The target was a Clostridium transcriptional regulator with an XRE-family HTH domain.

Target sequence: MRSNLVFARGEKSQQDVARDIGISQKTLSALERGYRNPSIDLMKKIQSYYQVSMITLFEDIFAF

Starting antibody Fv, numbered sequentially along each chain: VH: QVQLVQSGAEVKKPGSSVKVSCKASGYTFTNHALSWVRQAPGQGLEYLGYILPGYDESNYNEKFKGRVTITADKSTSTAYMELSSLRSEDTAVYYCARSRDRNGGSHHKIVWGQGTMVTVSS VL: DVVMTQSPLSLPVTLGQPASISCRSSQSLLDINGINKLNWFQQRPGQSPRRLIYKGSNRVSGVPDRFSGSGSGTDFTLKISRVEAEDVGVYYCMQNLQLPLTFGQGTKLEIK

Computed backbone of the complex, before any changes:
Amino acid sequence: MRSNLVFARGEKSQQDVARDIGISQKTLSALERGYRNPSIDLMKKIQSYYQVSMITLFEDIFAF
Amino acid sequence: QVQLVQSGAEVKKPGSSVKVSCKASGYTFTNHALSWVRQAPGQGLEYLGYILPGYDESNYNEKFKGRVTITADKSTSTAYMELSSLRSEDTAVYYCARSRDRNGGSHHKIVWGQGTMVTVSS
Amino acid sequence: DVVMTQSPLSLPVTLGQPASISCRSSQSLLDINGINKLNWFQQRPGQSPRRLIYKGSNRVSGVPDRFSGSGSGTDFTLKISRVEAEDVGVYYCMQNLQLPLTFGQGTKLEIK
């Protein structure tokens, strides 16, 4: 579970956010659960969408 | 088992460059950041930067402004840290390190390389 | 850069007595979830550092329960309830909220 990613979505639905980013709801769900890793381009897009650093959103990838 | 094995100690003159290697095994090299940290003798820890080998993405501490380059060779699972324009204050043990951290995970342990002593003296 | 300031820098302690180390950051370490991005490391003589505490207060697996972390925002404390001989070394706080990652100066714990 990527809790920072789930928290950044807040009260918005996965469906609405996935549409805004240009991915499927299934893909967003897998990213939030930690079952899939995004491409670097997708991480940057999500960072820009939420206005939250990707090192915070994807701390399992960047962890130190 | 995750392992990071670094290249051997180096003695360098001021103004030269050093390139330290860090060979990784026991995990999927492309899935995690690998970081570089140094420690001057008798001093504290200092962060140099990281690489994400699977993304070809690096980030550097601005303190080193253009002197540090972090690269990786995915085919050999090896990361490299190069420091140029060496000064005596760059004398330190250089570590590569990674942490496998999952959100809510209990495994926040860090795997360190054995360290590489770089001595800069005239 | 986030400045991390530790006190004391030298901490002589009698074996079996408690020890307390302070770390103060130049800005809040709370992330968007209200989680403190503050870590404590231990470096024993001649060894690589190891993480003891993450997210302000969470003990890393295998770290003895005599180690505890507390605090929030800018003010953090590492406590050792009963110091043992193996606890000798240098302790560092580190923030991982933003790049570059930064460490405190270190606190050298010695048995007196």

All structures and binding outcomes here were computed rather than measured.

## Mutant 1: heavy Y55V

Engineered into the starting design, heavy Y55V loosened predicted binding. This CDR-H2 tyrosine had hydrogen-bonded to the backbone of target P38 and lain against S39, I40 and M43. Valine lacks its reach and hydroxyl, but the mutant could not be placed reliably enough to confirm that explanation.

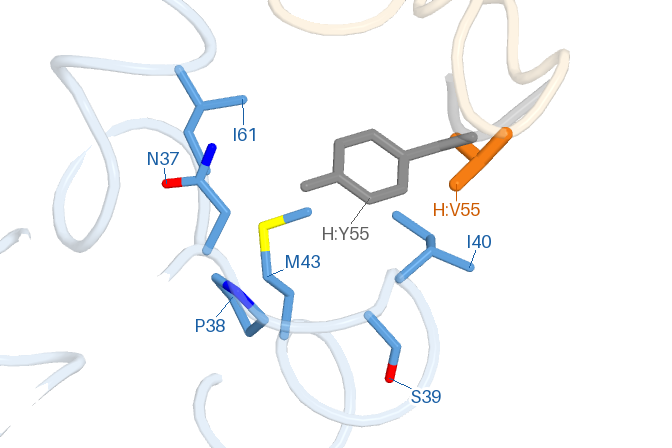
Heavy Y55V overlaid on the parent's pose near target P38, S39, I40 and M43, with the old side chain gray, the new one orange and target residues blue. Only one of the repeated predictions is pictured each time, with dashes for its possible hydrogen bonds; some don't hold up in repeat predictions, and the text doesn't count them.

## Mutant 2: heavy A33Y and Y55V

With heavy A33Y and Y55V in place, modelled engagement was worse than the parent's. Heavy A33 in CDR-H1 had touched target F62 and formed a backbone-to-backbone hydrogen bond with I61, an approach that may leave little room for a ring. The mutant's pose was uncertain, and Y55V alone had already been unfavorable.

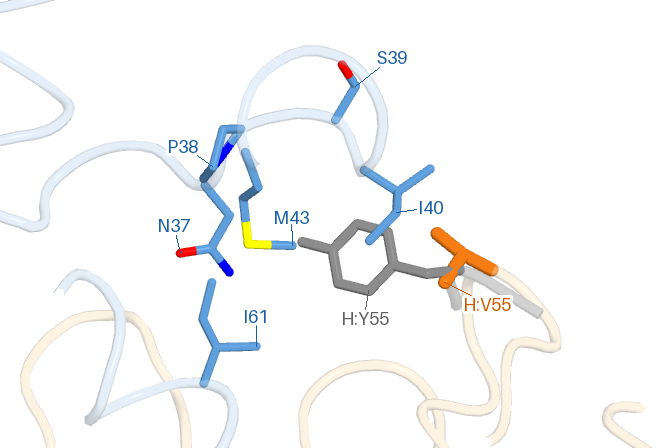
Heavy Y55V overlaid on the parent's pose beside target P38, I40, M43 and I61.

## Mutant 3: heavy R102F and light N33R

When heavy R102F and light N33R were introduced, predicted binding improved, and this mutant became the parent. In CDR-L1, arginine kept asparagine's hydrogen bond to target N4 and its contacts with N4 and F7, while also reaching S3. Nearby, light D31 lost its bond to target N4. In CDR-H3, heavy R102 had only grazed target D60, and phenylalanine found no lasting partner. The contacts pointed toward light R33, but neither substitution was tested alone.

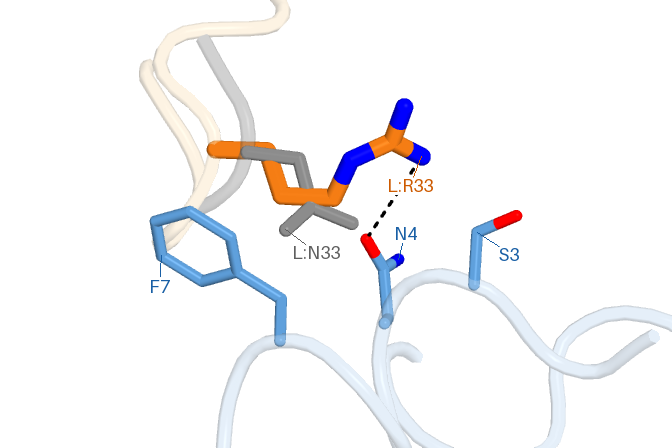
Light N33R beside target S3, N4 and F7.

## Mutant 4: heavy Y50V

Applying heavy Y50V sent computed binding down. Valine in this CDR-H2 position still met target F62, but heavy S35 and Y47 lost contact with target F64, and heavy Y55 lost its bond to target P38. The larger ring may have supported the surrounding interface.

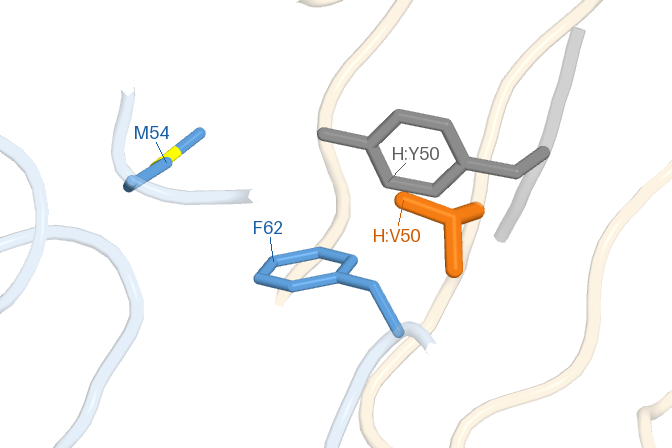
Heavy Y50V beside target M54 and F62.

## Mutant 5: light L99I

Modelling estimated that light L99I left binding about the same, so the parent was retained. Both side chains rested against target I55 from CDR-L3, as suits an exchange between similar hydrophobic residues. Light R33 lost its hydrogen bond to target N4 without evident cost.

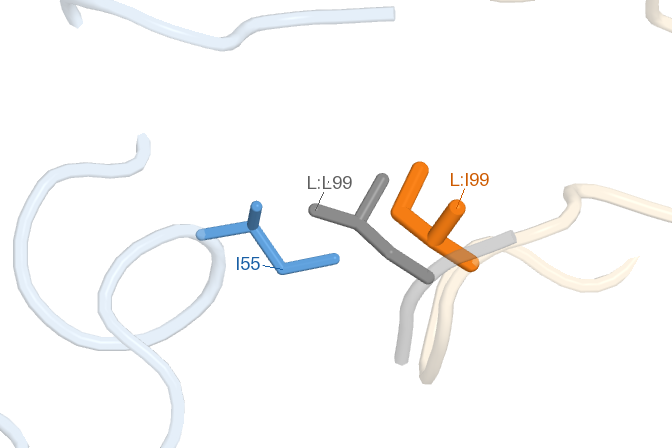
Light L99I beside target I55.

## Mutant 6: heavy Y55I

With heavy Y55I, the binder was predicted to hold the target less firmly. Isoleucine touched only target S39, giving up I40, M43 and the backbone bond to P38. Other CDR-H2 residues made new contacts with target I40, apparently without compensating. Like valine, isoleucine offered no polar group to the target's backbone.

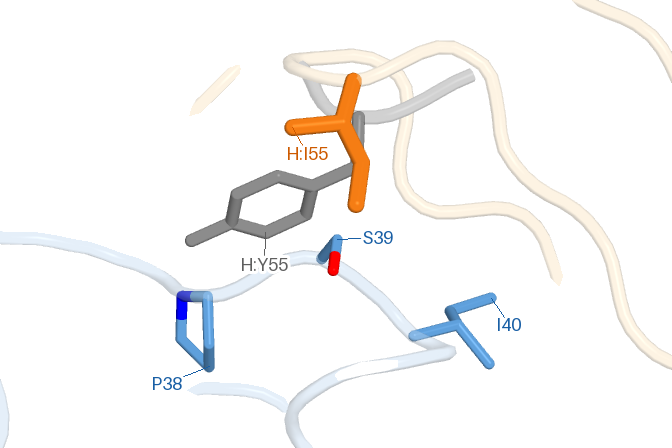
Heavy Y55I near target P38, S39 and I40, with the parent overlaid on the new pose.

## Mutant 7: light R33Y and L97Y

Built into the parent, light R33Y and L97Y greatly loosened predicted binding. Light Y33 bonded to the backbone of target N4 and met F7 and T56, but lost arginine's contact with S3. In CDR-L3, light L97 had skimmed target S53, I55 and T56, whereas Y97 bonded to S53 through its own backbone. The pose shifted, and heavy Y55 lost its bond to target P38 and its contact with M43.

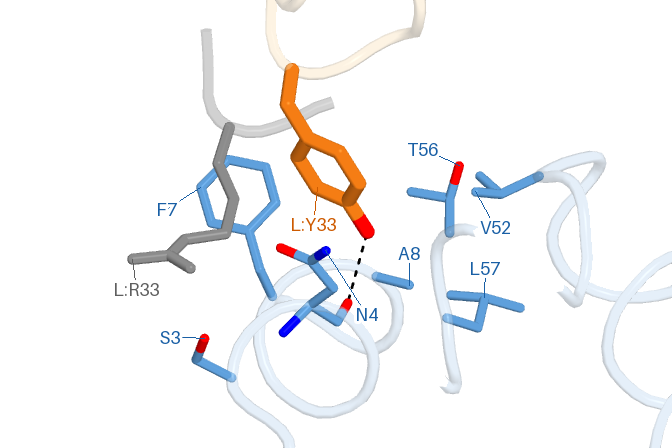
Light R33Y among target S3, N4, F7 and T56.

## Mutant 8: light R33Y

With only light R33Y in place, the target was engaged less well in the model. Tyrosine bonded to the backbones of target N4 and A8, yet the pose again shifted and heavy Y55 lost its bond to target P38. Fitting the ring seemed to disturb distant contacts. The milder decline suggested that light L97Y had added to the previous loss.

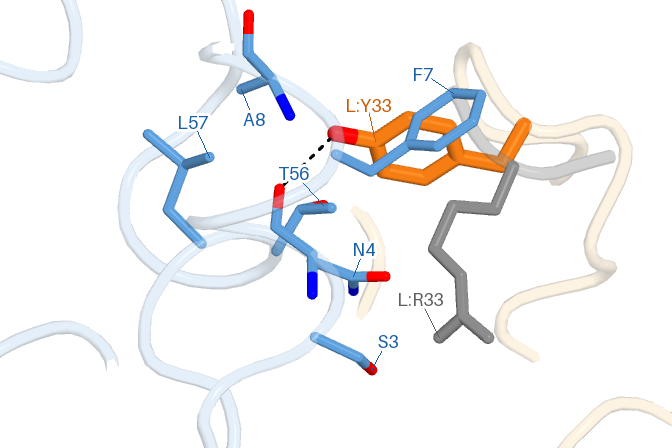
Light R33Y beside target N4, F7, A8 and T56.

## Mutant 9: light I32F

When light I32F was introduced, computed binding improved, and the substitution was carried forward. Isoleucine in CDR-L1 had contacted target F7, A8 and V52; phenylalanine kept these and added N4 and T56. Its broader surface probably covered this largely hydrophobic patch more fully. Elsewhere, heavy E57 came close to the like-charged target D41.

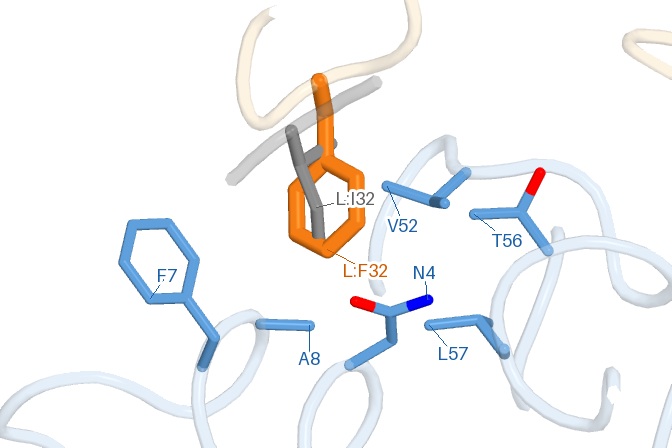
Light I32F among target N4, F7, A8, V52 and T56.

## Mutant 10: heavy E57Y

Once heavy E57Y was applied, predicted binding went up, making this the new parent. The CDR-H2 glutamate had touched target I40 and formed a salt bridge with K44, but also sat near D41. Tyrosine lay against target I40 and K44. Relief of repulsion and added nonpolar surface plausibly outweighed the lost salt bridge.

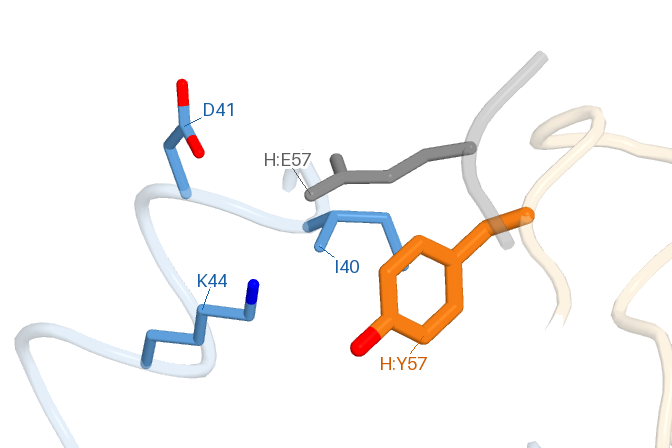
Heavy E57Y beside target I40, D41 and K44.

## Mutant 11: heavy A33K and Y57K

The model estimated that heavy A33K with Y57K diminished binding. Heavy K33 bonded to the backbone of target F62 but lost alanine's backbone pairing with I61 and contact with F64. Heavy K57 only brushed target I40 and left K44, whose positive charge may have repelled it. Either substitution could have caused the decline.

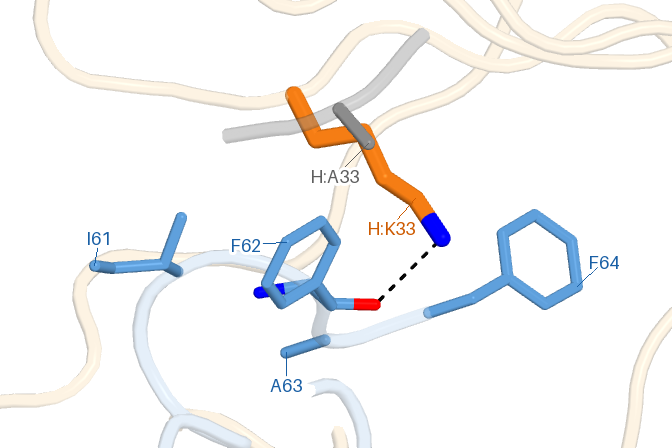
Heavy A33K beside target I61, F62, A63 and F64.

## Mutant 12: light L97Y

With light L97Y, the modelled binder held the target less firmly. Leucine had been at the fringe of target S53, I55 and T56, and tyrosine stayed marginal, near S53 and I55. The contacts did not explain the loss.

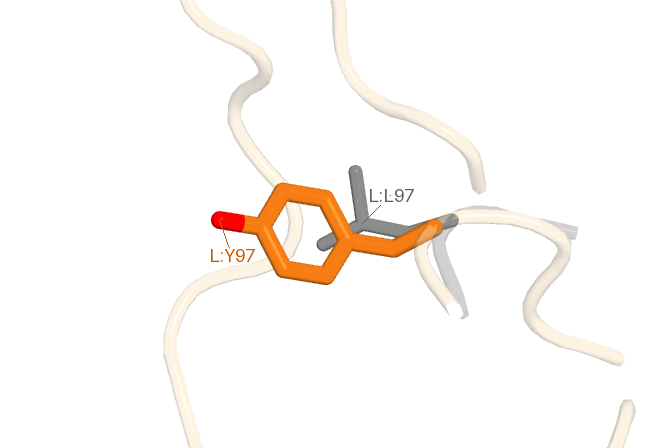
Light L97Y, with no target residue close enough to be drawn.

## Mutant 13: light R33H

Engineered into the parent, light R33H sharply weakened predicted binding. Histidine retained a hydrogen bond to target N4 and contact with F7, but lost arginine's bond to S3 and its packing against N4. Neighboring light F32 also lost target T56. As with tyrosine, a rigid ring seemed a poor replacement for a long, flexible hydrogen-bond donor.

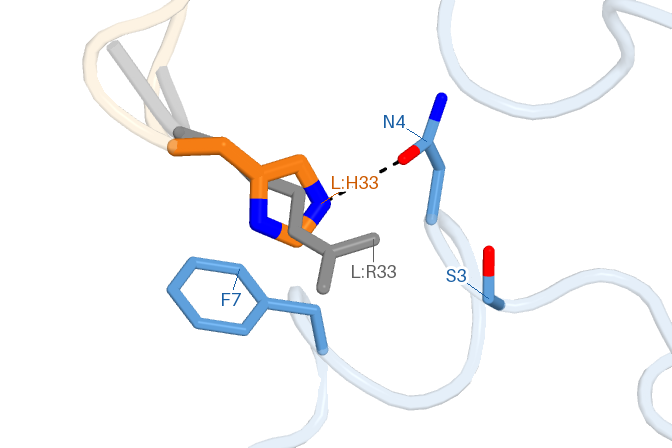
Light R33H beside target S3, N4 and F7.

## Mutant 14: heavy Y55S and light L99F

With heavy Y55S and light L99F in place, predicted engagement roughly matched the parent's, and neither was kept. Serine gave up tyrosine's contacts with target P38, S39 and M43, but touched I40 and bonded to its backbone. Light F99 merely grazed target I55, where leucine had met I55 and F64. Serine's hydroxyl may have supplied what valine and isoleucine could not, although the paired substitution left this uncertain.

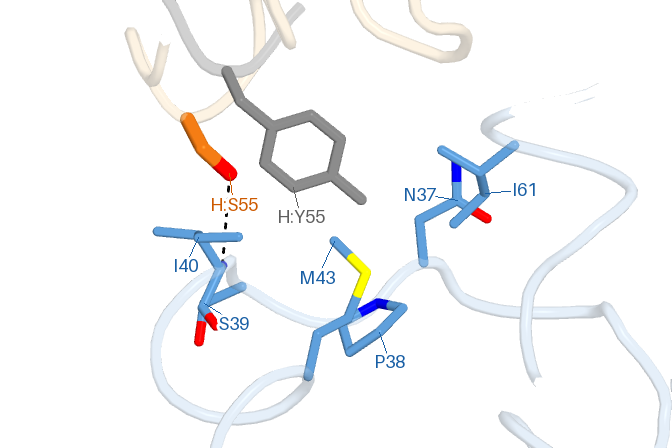
Heavy Y55S beside target P38, S39, I40 and M43.

## Mutant 15: heavy F102K

When heavy F102K was introduced, computed binding held steady, and the parent stayed. Neither side chain made a persistent target contact, which probably explained the tolerance for such different chemistry.

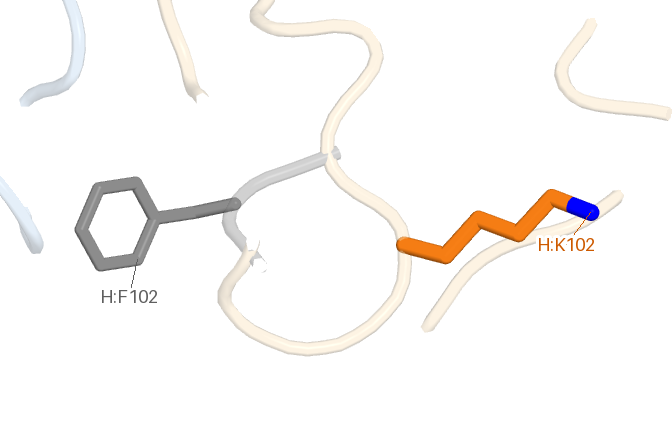
Heavy F102K with the parent overlaid on the new pose and no target residue close enough to be drawn.

## The final design and what the target favored

Mutant 10 was the best overall, carrying heavy E57Y and R102F with light I32F and N33R. It was predicted to bind far better than the start, with a confidently modelled interface.

Final sequence: VH: QVQLVQSGAEVKKPGSSVKVSCKASGYTFTNHALSWVRQAPGQGLEYLGYILPGYDYSNYNEKFKGRVTITADKSTSTAYMELSSLRSEDTAVYYCARSRDFNGGSHHKIVWGQGTMVTVSS VL: DVVMTQSPLSLPVTLGQPASISCRSSQSLLDFRGINKLNWFQQRPGQSPRRLIYKGSNRVSGVPDRFSGSGSGTDFTLKISRVEAEDVGVYYCMQNLQLPLTFGQGTKLEIK

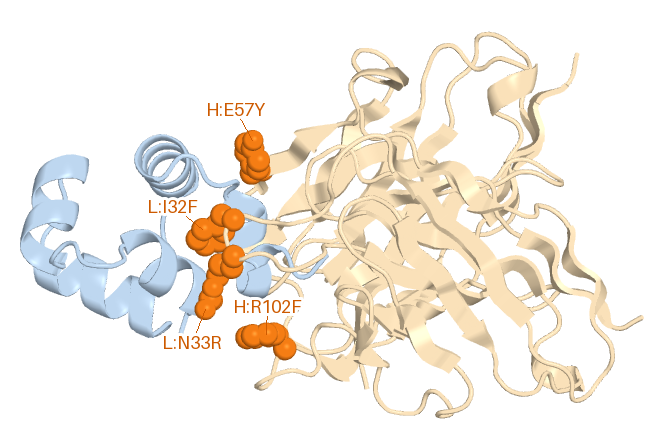
The final complex, with the target pale blue, the binder pale orange and side chains that differ from the start as orange spheres.

The predictions favored enclosing target F62 and F64 with a small heavy A33, aromatic heavy Y50, and hydrophobic heavy L52 and light L99 and L101. Heavy H32 and A33 and light R51 and N96 bonded to the target's backbone along this terminal stretch. Light K37 and K55, never varied, paired with target E59.

Around target S3, N4 and F7, the predictions favored phenylalanine at light 32 and arginine at light 33. Around target P38 to K44, they favored an uncharged aromatic at heavy 57 and, more tentatively, a hydroxyl able to reach the backbone from heavy 55. Heavy 102 appeared permissive. They disfavored branched aliphatic residues at heavy 55, valine at heavy 50, tyrosine or histidine at light 33, tyrosine at light 97, and lysines placed together at heavy 33 and 57.